# Reshaping a nanobody against a Cyanovirin-N domain-containing protein

An isoleucine on a loop of the target, a Cyanovirin-N domain-containing protein, nestles among the starting nanobody's side chains. Every structure and change in binding here is computed, not measured.

Target: MRLDIFILSPLATVLNASAIPRDISFANDSLVKAEDESYDCQGSIMCATVHVQACDIAVNSKLIRDDEPNYGSIGSGTPHRGACHGIGSDFGCAILIEGHPGCVRSGNDMWWDYQEIRHSGCHHCGHKYWRDGCATTIDYEPECDRIQ

Starting nanobody: QVQLQESGGGLVQAGGSLRLSCAASGRTSDIIVNGWFRKAPGKEREFVAAIIRSNGIAYYADSVKGRFAFSRDNAKNTVYLQMNSLKPEDTAVYYCVAEARVVNGNGPRRYYMYWGQGTQVTVSS

Predicted starting complex, target first:
């Protein structure tokens, strides 16, 4: 029917990347993010029930912290998808790599991704989009025991 | 294609009770979580309560736990928020929300969030 501003606004708001042109950042700050890196604090509405402490445990105690590309999306051929920490058997907080099969990440990079997600203003769940179609995801995970 | 219609808001004295209703229509079988959020003037929208459709377990924000109760009537595709012991701090527009998740093995998770129009709750001293 109508493809008015209302339809485009939600998609543009959710999917827009927060990129800083490299030339502008050089004048005041040498820290320039890649053009396709961005953050949001989206996730399941169950994320309001996920305390940051559970996510901290998943990230700080369960990630394999080295520089090897141990993590990746489904189909990437990596041994792991991420890490998860739960309270009981029903749910937990997961850190995951999501995206196309080329999305591969080290545990050390995921640890930094988590810090960046928190510094971007996310109190519960969120994403860092670090390459076209790739993300590090913090989310409520109902099948926490299946995350390897 | 889920549409949500809230009702049951109004003016109530502190200590009183209200029951909010949210009727869902459309593709309601895709909903995996129902929730309530609220927005007070000058504050960010905040989580109030949610219920997992598959097992009926409800979760509450700390500020409302013990005072609010989430329930549902599957035959009517309707969820309710019973609000007891209301405080002036509970004054807000209350929104019903429904979450459908598209499971995608390769891409980032997608959440289809459907929001009602909101219903005003005003708690006077």
């Amino acid at each position: 029917m109508r493809l008015d501003i209302f339809i485009l606004s939600p998609l543009a708001t959710v999917l827009n990347a927060s990129a800083i042109p490299r030339d502008i950042s050089f004048a005041n700050d040498s820290l320039v993010k890649a053009e396709d890196e961005s953050y949001d604090c989206q996730g399941s509405i169950m994320c309001a029930t996920v305390h940051v402490q559970a996510c901290d445990i998943a990230v700080n105690s369960k990630l394999i912290r080295d520089d090897e590309p141990n993590y990746g999306s489904i189909g990437s051929g990596t041994p792991h998808r991420g890490a998860c920490h739960g309270i009981g058997s029903d749910f937990g907080c997961a850190i995951l790599i999501e995206g196309h099969p080329g999305c591969v990440r080290s545990g050390n990079d995921m640890w930094w991704d988590y810090q960046e997600i928190r510094h971007s203003g996310c109190h519960h769940c969120g994403h860092k989009y670090w390459r076209d179609g790739c993300a590090t995801t913090i989310d409520y995970e109902p099948e926490c025991d299946r995350i390897q | 294609q889920v549409q949500l219609q809230e009702s049951g808001g109004g003016l109530v004295q502190a200590g009183g009770s209200l029951r909010l209703s949210c009727a869902a229509s459309g593709r309601t079988s895709d909903i995996i979580v129902n929730g309530w959020f609220r927005k007070a003037p000058g504050k960010e929208r905040e989580f109030v309560a949610a219920i997992i459709r598959s097992n009926g377990i409800a979760y509450y924000a700390d500020s409302v736990k013990g005072r609010f109760a989430f329930s549902r009537d599957n035959a009517k595709n309707t969820v309710y928020l019973q609000m007891n012991s209301l405080k002036p701090e509970d004054t807000a527009v209350y929104y019903c929300v429904a979450e459908a998740r598209v499971v995608n093995g390769n891409g980032p998770r997608r959440y289809y969030m459907y929001w009602g129009q909101g219903t005003q709750v005003t708690v006077s001293s």

Numbering runs sequentially along each chain, and all substitutions are in the binder. The isoleucine is target I45, and the starting nanobody is our first lead.

## Y to I at position 59, R to K at position 101

Problem: In CDR2, Y59 rests against target M46, T49 and F91. In CDR3, R101 grazes target S44, Y140 and P142. What do these substitutions do to binding?

Solution: They impair predicted binding, and no reliable pose emerges. Losing the broad aromatic ring is the likelier cause, though neither change is isolated.

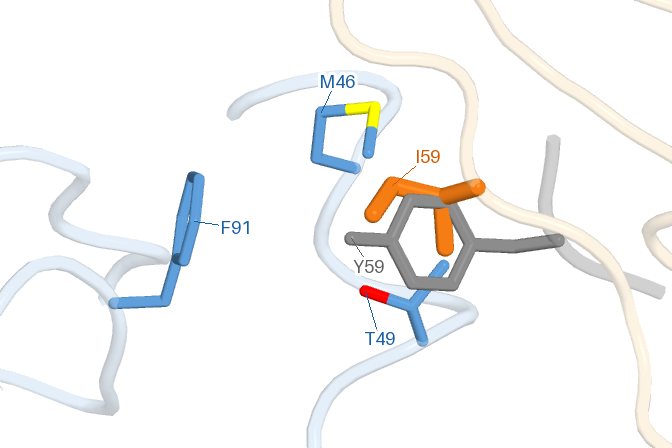
Y to I at position 59, with the old side chain gray, the new orange, and target M46, T49 and F91 blue. Throughout, dashed lines are the polar contacts of just the one model drawn; the text follows the consensus of the predictions, so the two can differ.

## I to L at position 52, V to R at position 102

Problem: CDR2's I52 leans on target M46, while CDR3's V102 has no lasting contact. Which way does affinity shift?

Solution: Upward, by prediction, and this variant becomes the current lead. L52 still meets target M46, R102 finds no steady partner, and binder V97 now reaches target I45. Leucine may seat the hydrophobic surfaces better.

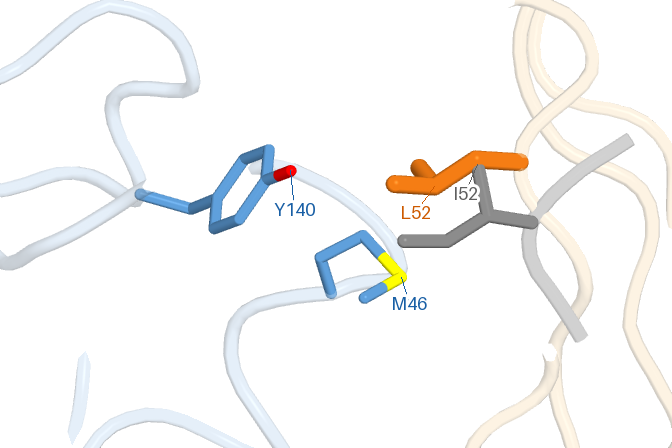
I to L at position 52, beside target M46 and Y140.

## L to Y at position 52, I to L at position 57

Problem: L52 touches target M46, whereas I57, also in CDR2, touches nothing consistently. How does this pair look for binding?

Solution: Very poor; predicted binding deteriorates sharply, so the lead stands. No dependable pose appears, but tyrosine may be too bulky beside target M46.

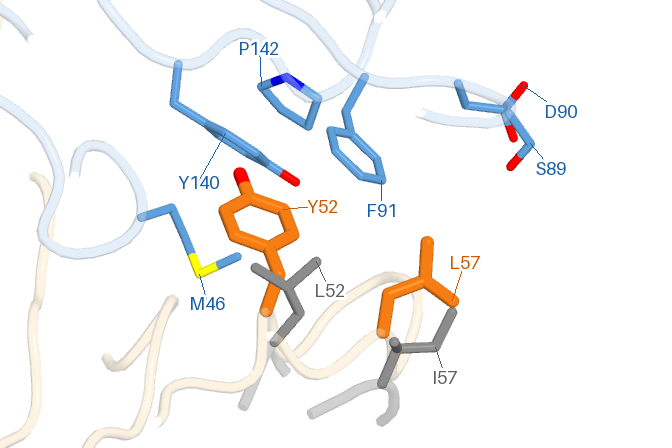
L to Y at position 52 and I to L at position 57, near target M46, D90 and F91.

## I to L at position 57, Y to L at position 59

Problem: I57 lacks a steady partner, and Y59 covers target M46, T49 and F91. Do two leucines make a better binder?

Solution: No, a far worse one in the prediction, with no settled pose. Like isoleucine earlier, leucine probably cannot replace the ring at 59.

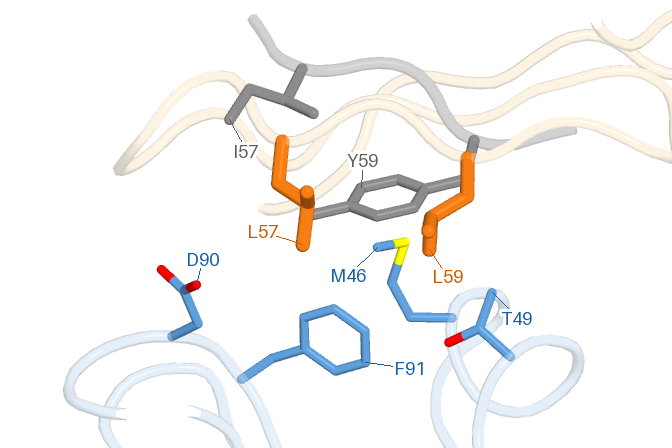
Y to L at position 59 and I to L at position 57, near target M46, T49 and F91.

## L to V at position 52, Y to H at position 111

Problem: L52 contacts target M46. CDR3's Y111 lies against target G43, S44 and D139, hydrogen-bonding to the last. What follows for target engagement?

Solution: Much weaker engagement is expected, and placement is uncertain. Both side chains shrink, possibly loosening the packing.

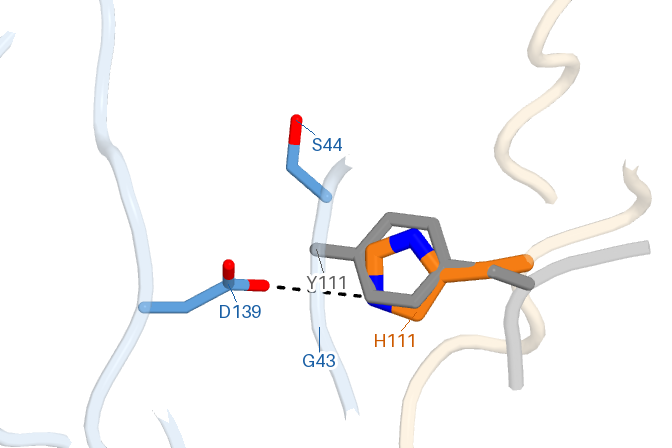
Y to H at position 111, by target G43, S44 and D139.

## E to L at position 99, Y to F at position 111

Problem: CDR3's E99 hydrogen-bonds to target S44 and the backbone of I45, and Y111 to target D139. What does this pair do to binding?

Solution: It severely impairs modelled binding, leaving no trustworthy pose. Neither new side chain can hydrogen-bond, which plausibly explains the loss.

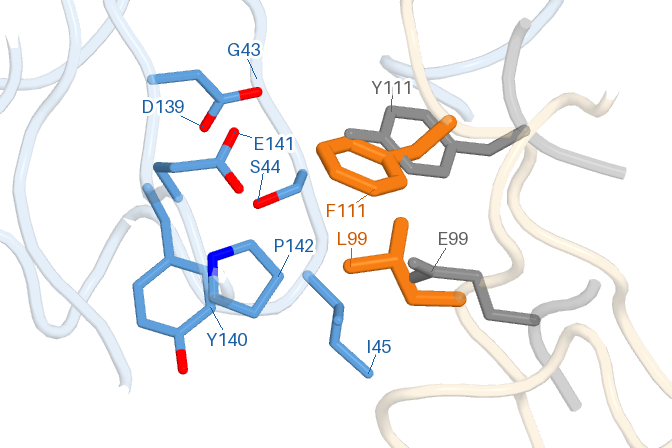
Y to F at position 111 and E to L at position 99, with target S44, I45 and D139.

## L to Y at position 52, Y to L at position 111

Problem: L52 sits on target M46, and Y111 on target G43, S44 and D139. Where does affinity go?

Solution: Steeply downward, by prediction. With no clear pose, crowding at 52 and lost ring contact at 111 remain guesses.

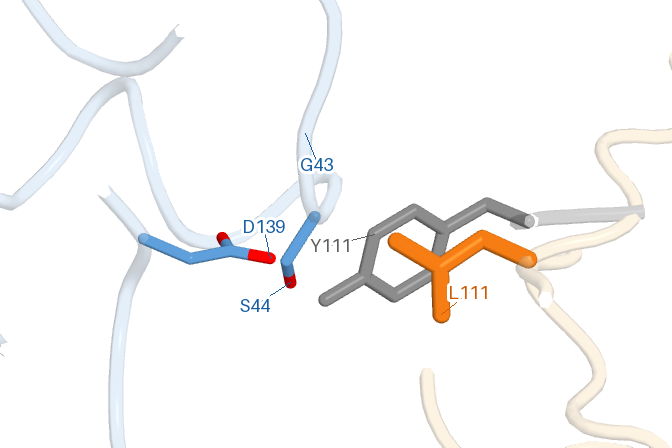
Y to L at position 111, overlaid on the earlier pose by target G43, S44 and D139.

## D to S at position 30, M to K at position 113

Problem: CDR1's D30 makes no stable contact, while CDR3's M113 presses on target I45. How does this variant look?

Solution: Promising: predicted binding improves, and both substitutions carry forward. K113 keeps touching target I45 and adds a hydrogen bond to the backbone of target G43, while S30 stays unengaged. Lysine's hydrocarbon stem and polar tip probably both suit this loop.

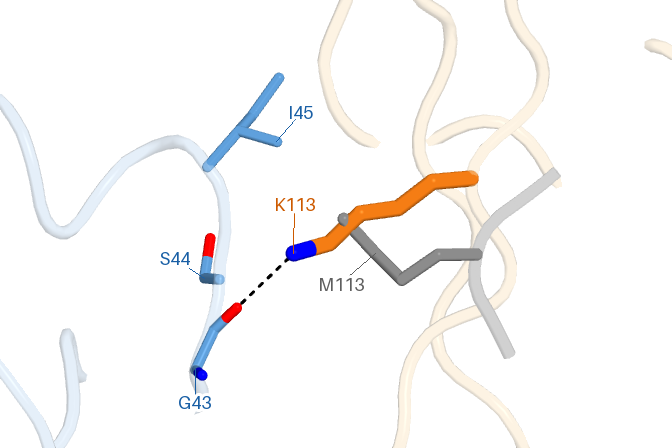
M to K at position 113, beside target G43, S44 and I45.

## G to D at position 35, I to H at position 57

Problem: CDR1's G35 just brushes target I45, and I57 has no regular contact. Does this pair make a better binder?

Solution: No, it is computed to be far worse, without a credible pose. Aspartate may force bulk and charge against hydrophobic target I45.

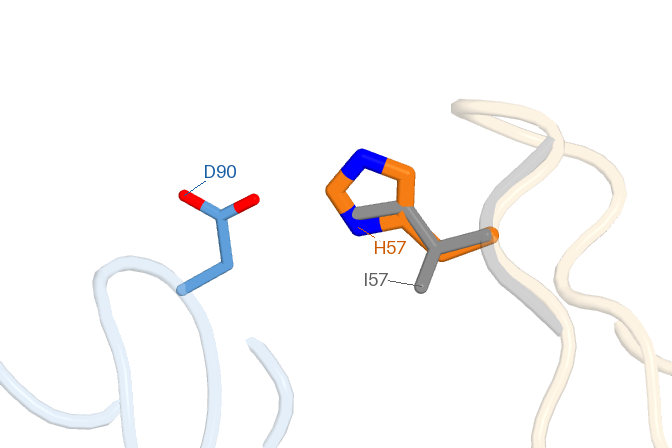
I to H at position 57, overlaid on the earlier pose near target D90.

## N to H at position 55, Y to I at position 111

Problem: CDR2's N55 has no firm partner, while Y111 meets target G43, S44 and D139. What happens to engagement?

Solution: Weaker engagement is predicted. H55 only skims target D90, and I111 keeps none of tyrosine's steady contacts, the likelier cost.

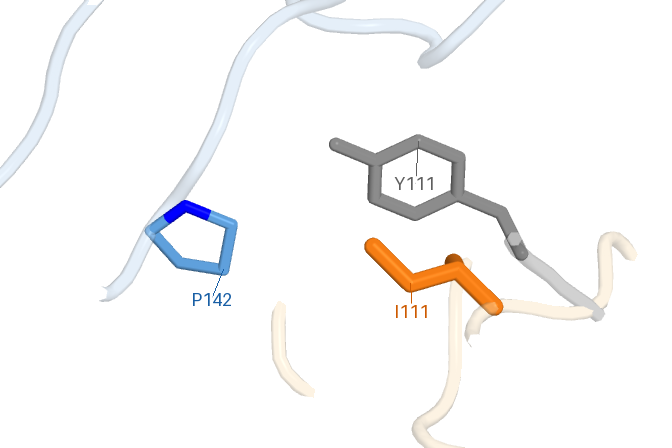
Y to I at position 111 near target P142, with the old binder overlaid on the new pose.

## G to P at position 105, P to V at position 108

Problem: Within CDR3, G105 makes no lasting contact and P108 rests on target Y129 and A135. What does moving the proline do to binding?

Solution: It enhances predicted binding, giving a new lead. V108 lies against target E98, while P105 has no steady partner. The contacts explain little, though a better loop shape is possible.

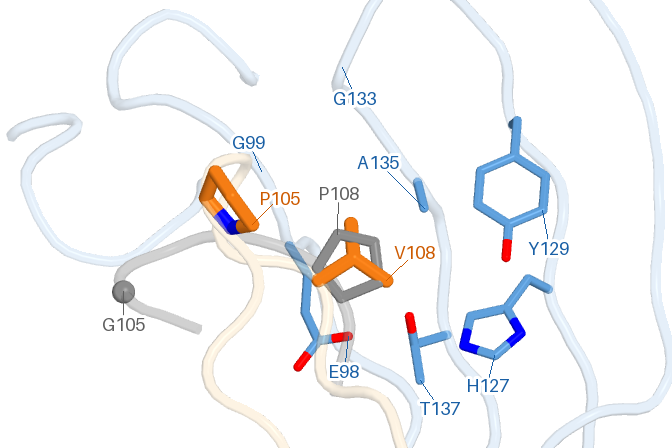
P to V at position 108 and G to P at position 105, near target E98, Y129 and A135.

## N to L at position 106, Y to S at position 111

Problem: CDR3's N106 pairs backbone to backbone with target H100, and Y111 covers target G43, S44 and D139. Which way does affinity move?

Solution: Downward in the model, so the lead stays. L106 keeps the backbone bond and reaches target G133, while S111 hydrogen-bonds to the backbone of target S44. Contacts also form elsewhere, including a salt bridge from binder R101 to target D139, but apparently cannot repay the lost tyrosine.

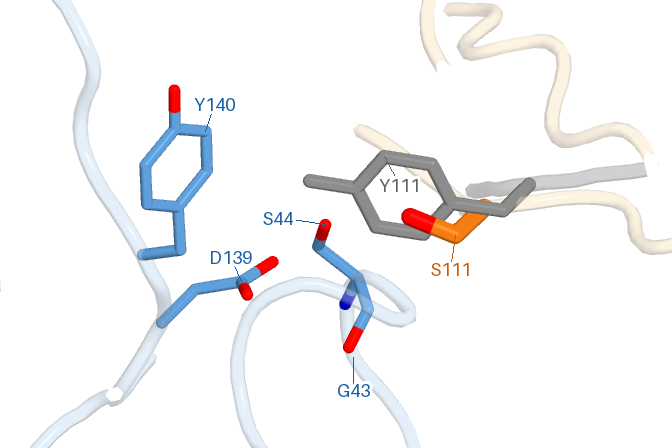
Y to S at position 111, among target G43, S44, D139 and Y140.

## R to P at position 101, N to Y at position 106

Problem: R101 now lacks steady contacts, and N106 has its backbone bond to target H100. How does this pair look?

Solution: Promising: computed binding improves, and both are kept. Y106 trades that bond for packing against target I74, and binder V108 and R109 settle against target Y129 and D139 respectively. P101 has no steady partner but may stiffen CDR3.

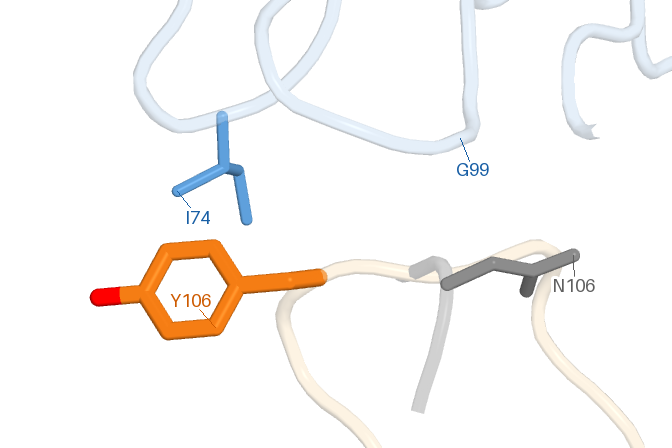
N to Y at position 106 near target I74 and G99, with the old binder overlaid on the new pose.

## L to G at position 52, E to D at position 99

Problem: L52 meets target M46, and E99 holds target S44 and I45. Does trimming both make a better binder?

Solution: No, a far worse one by prediction. D99 preserves glutamate's contacts, but G52 scarcely reaches target M46. Binder F37 loses target I45, and binder R109 loses packing too. The missing leucine seems the main culprit.

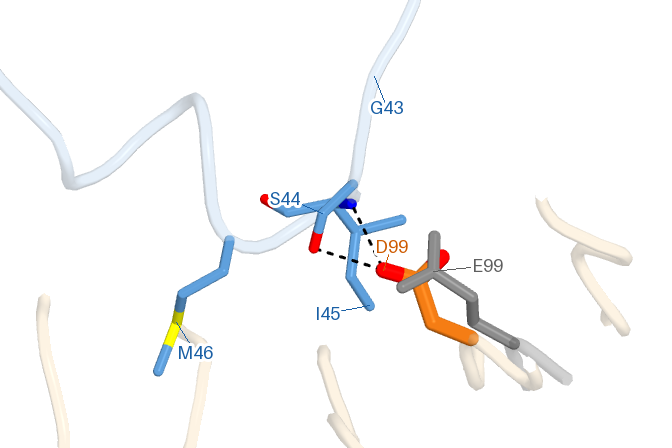
E to D at position 99, beside target S44, I45 and M46.

## R to F at position 109

Problem: CDR3's R109 forms salt bridges with target E98 and E141 but sits near positively charged target R81. What is the consequence for engagement?

Solution: Stronger engagement is predicted, and this single substitution joins the lead. F109 lies against target Q42 and H127, and binder R102 now pairs with target E98, although it too approaches target R81. Aromatic packing apparently outweighs the losses, which include Y111's hydrogen bond to target D139.

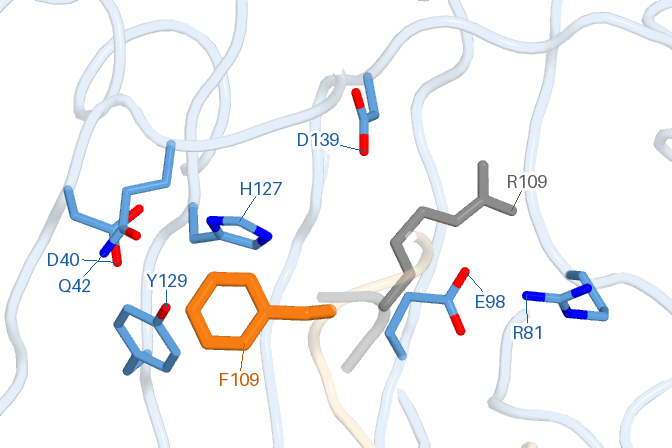
R to F at position 109, among target Q42, R81, E98 and H127.

## E to R at position 99, F to L at position 109

Problem: E99 hydrogen-bonds to target S44 and I45, and F109 touches target Q42 and H127. What do these substitutions do to binding?

Solution: They greatly impair predicted binding, and no convincing pose remains. Arginine probably cannot reproduce glutamate's hydrogen bonds, and leucine gives up the ring.

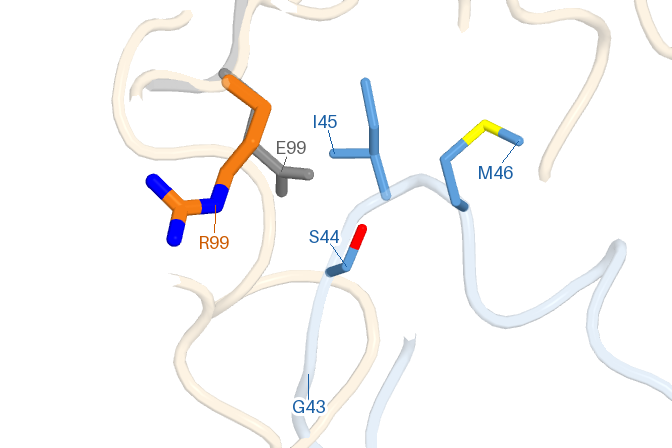
E to R at position 99, overlaid on the earlier pose by target S44, I45 and M46.

## What this target wants

The best design is the lead that gains F109, predicted to bind far better than the start.

Final nanobody: QVQLQESGGGLVQAGGSLRLSCAASGRTSSIIVNGWFRKAPGKEREFVAAILRSNGIAYYADSVKGRFAFSRDNAKNTVYLQMNSLKPEDTAVYYCVAEAPRVNPYGVFRYYKYWGQGTQVTVSS

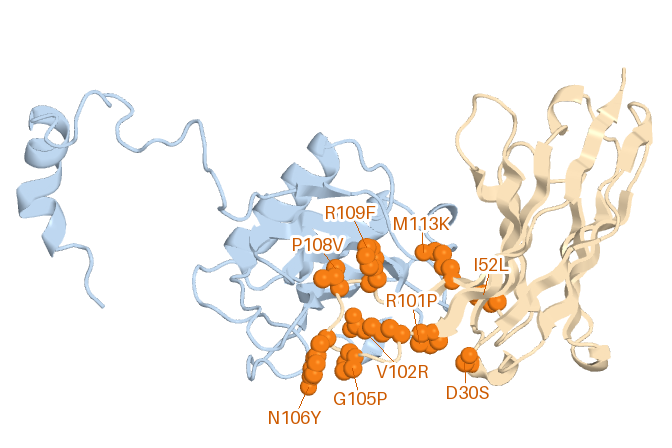
The final complex, with the target pale blue, the binder pale orange and the changed side chains as orange spheres.

The predictions favor a hydrophobic cradle for target I45 and M46, built from binder V33, F37, L52, Y59 and V97, with F47 alongside. They also favor hydrogen bonds from binder E99 and K113 to the target loop from G43 to I45. Elsewhere in CDR3, they favor prolines at 101 and 105 and aromatic rings at 106, 109 and 111, with binder R102 and R110 meeting the acidic patch around target E98.

Most substitutions come in pairs, so individual credit is tentative. Still, the predictions argue against shrinking or greatly enlarging position 52, placing charge at 35, and replacing Y59, E99 or Y111.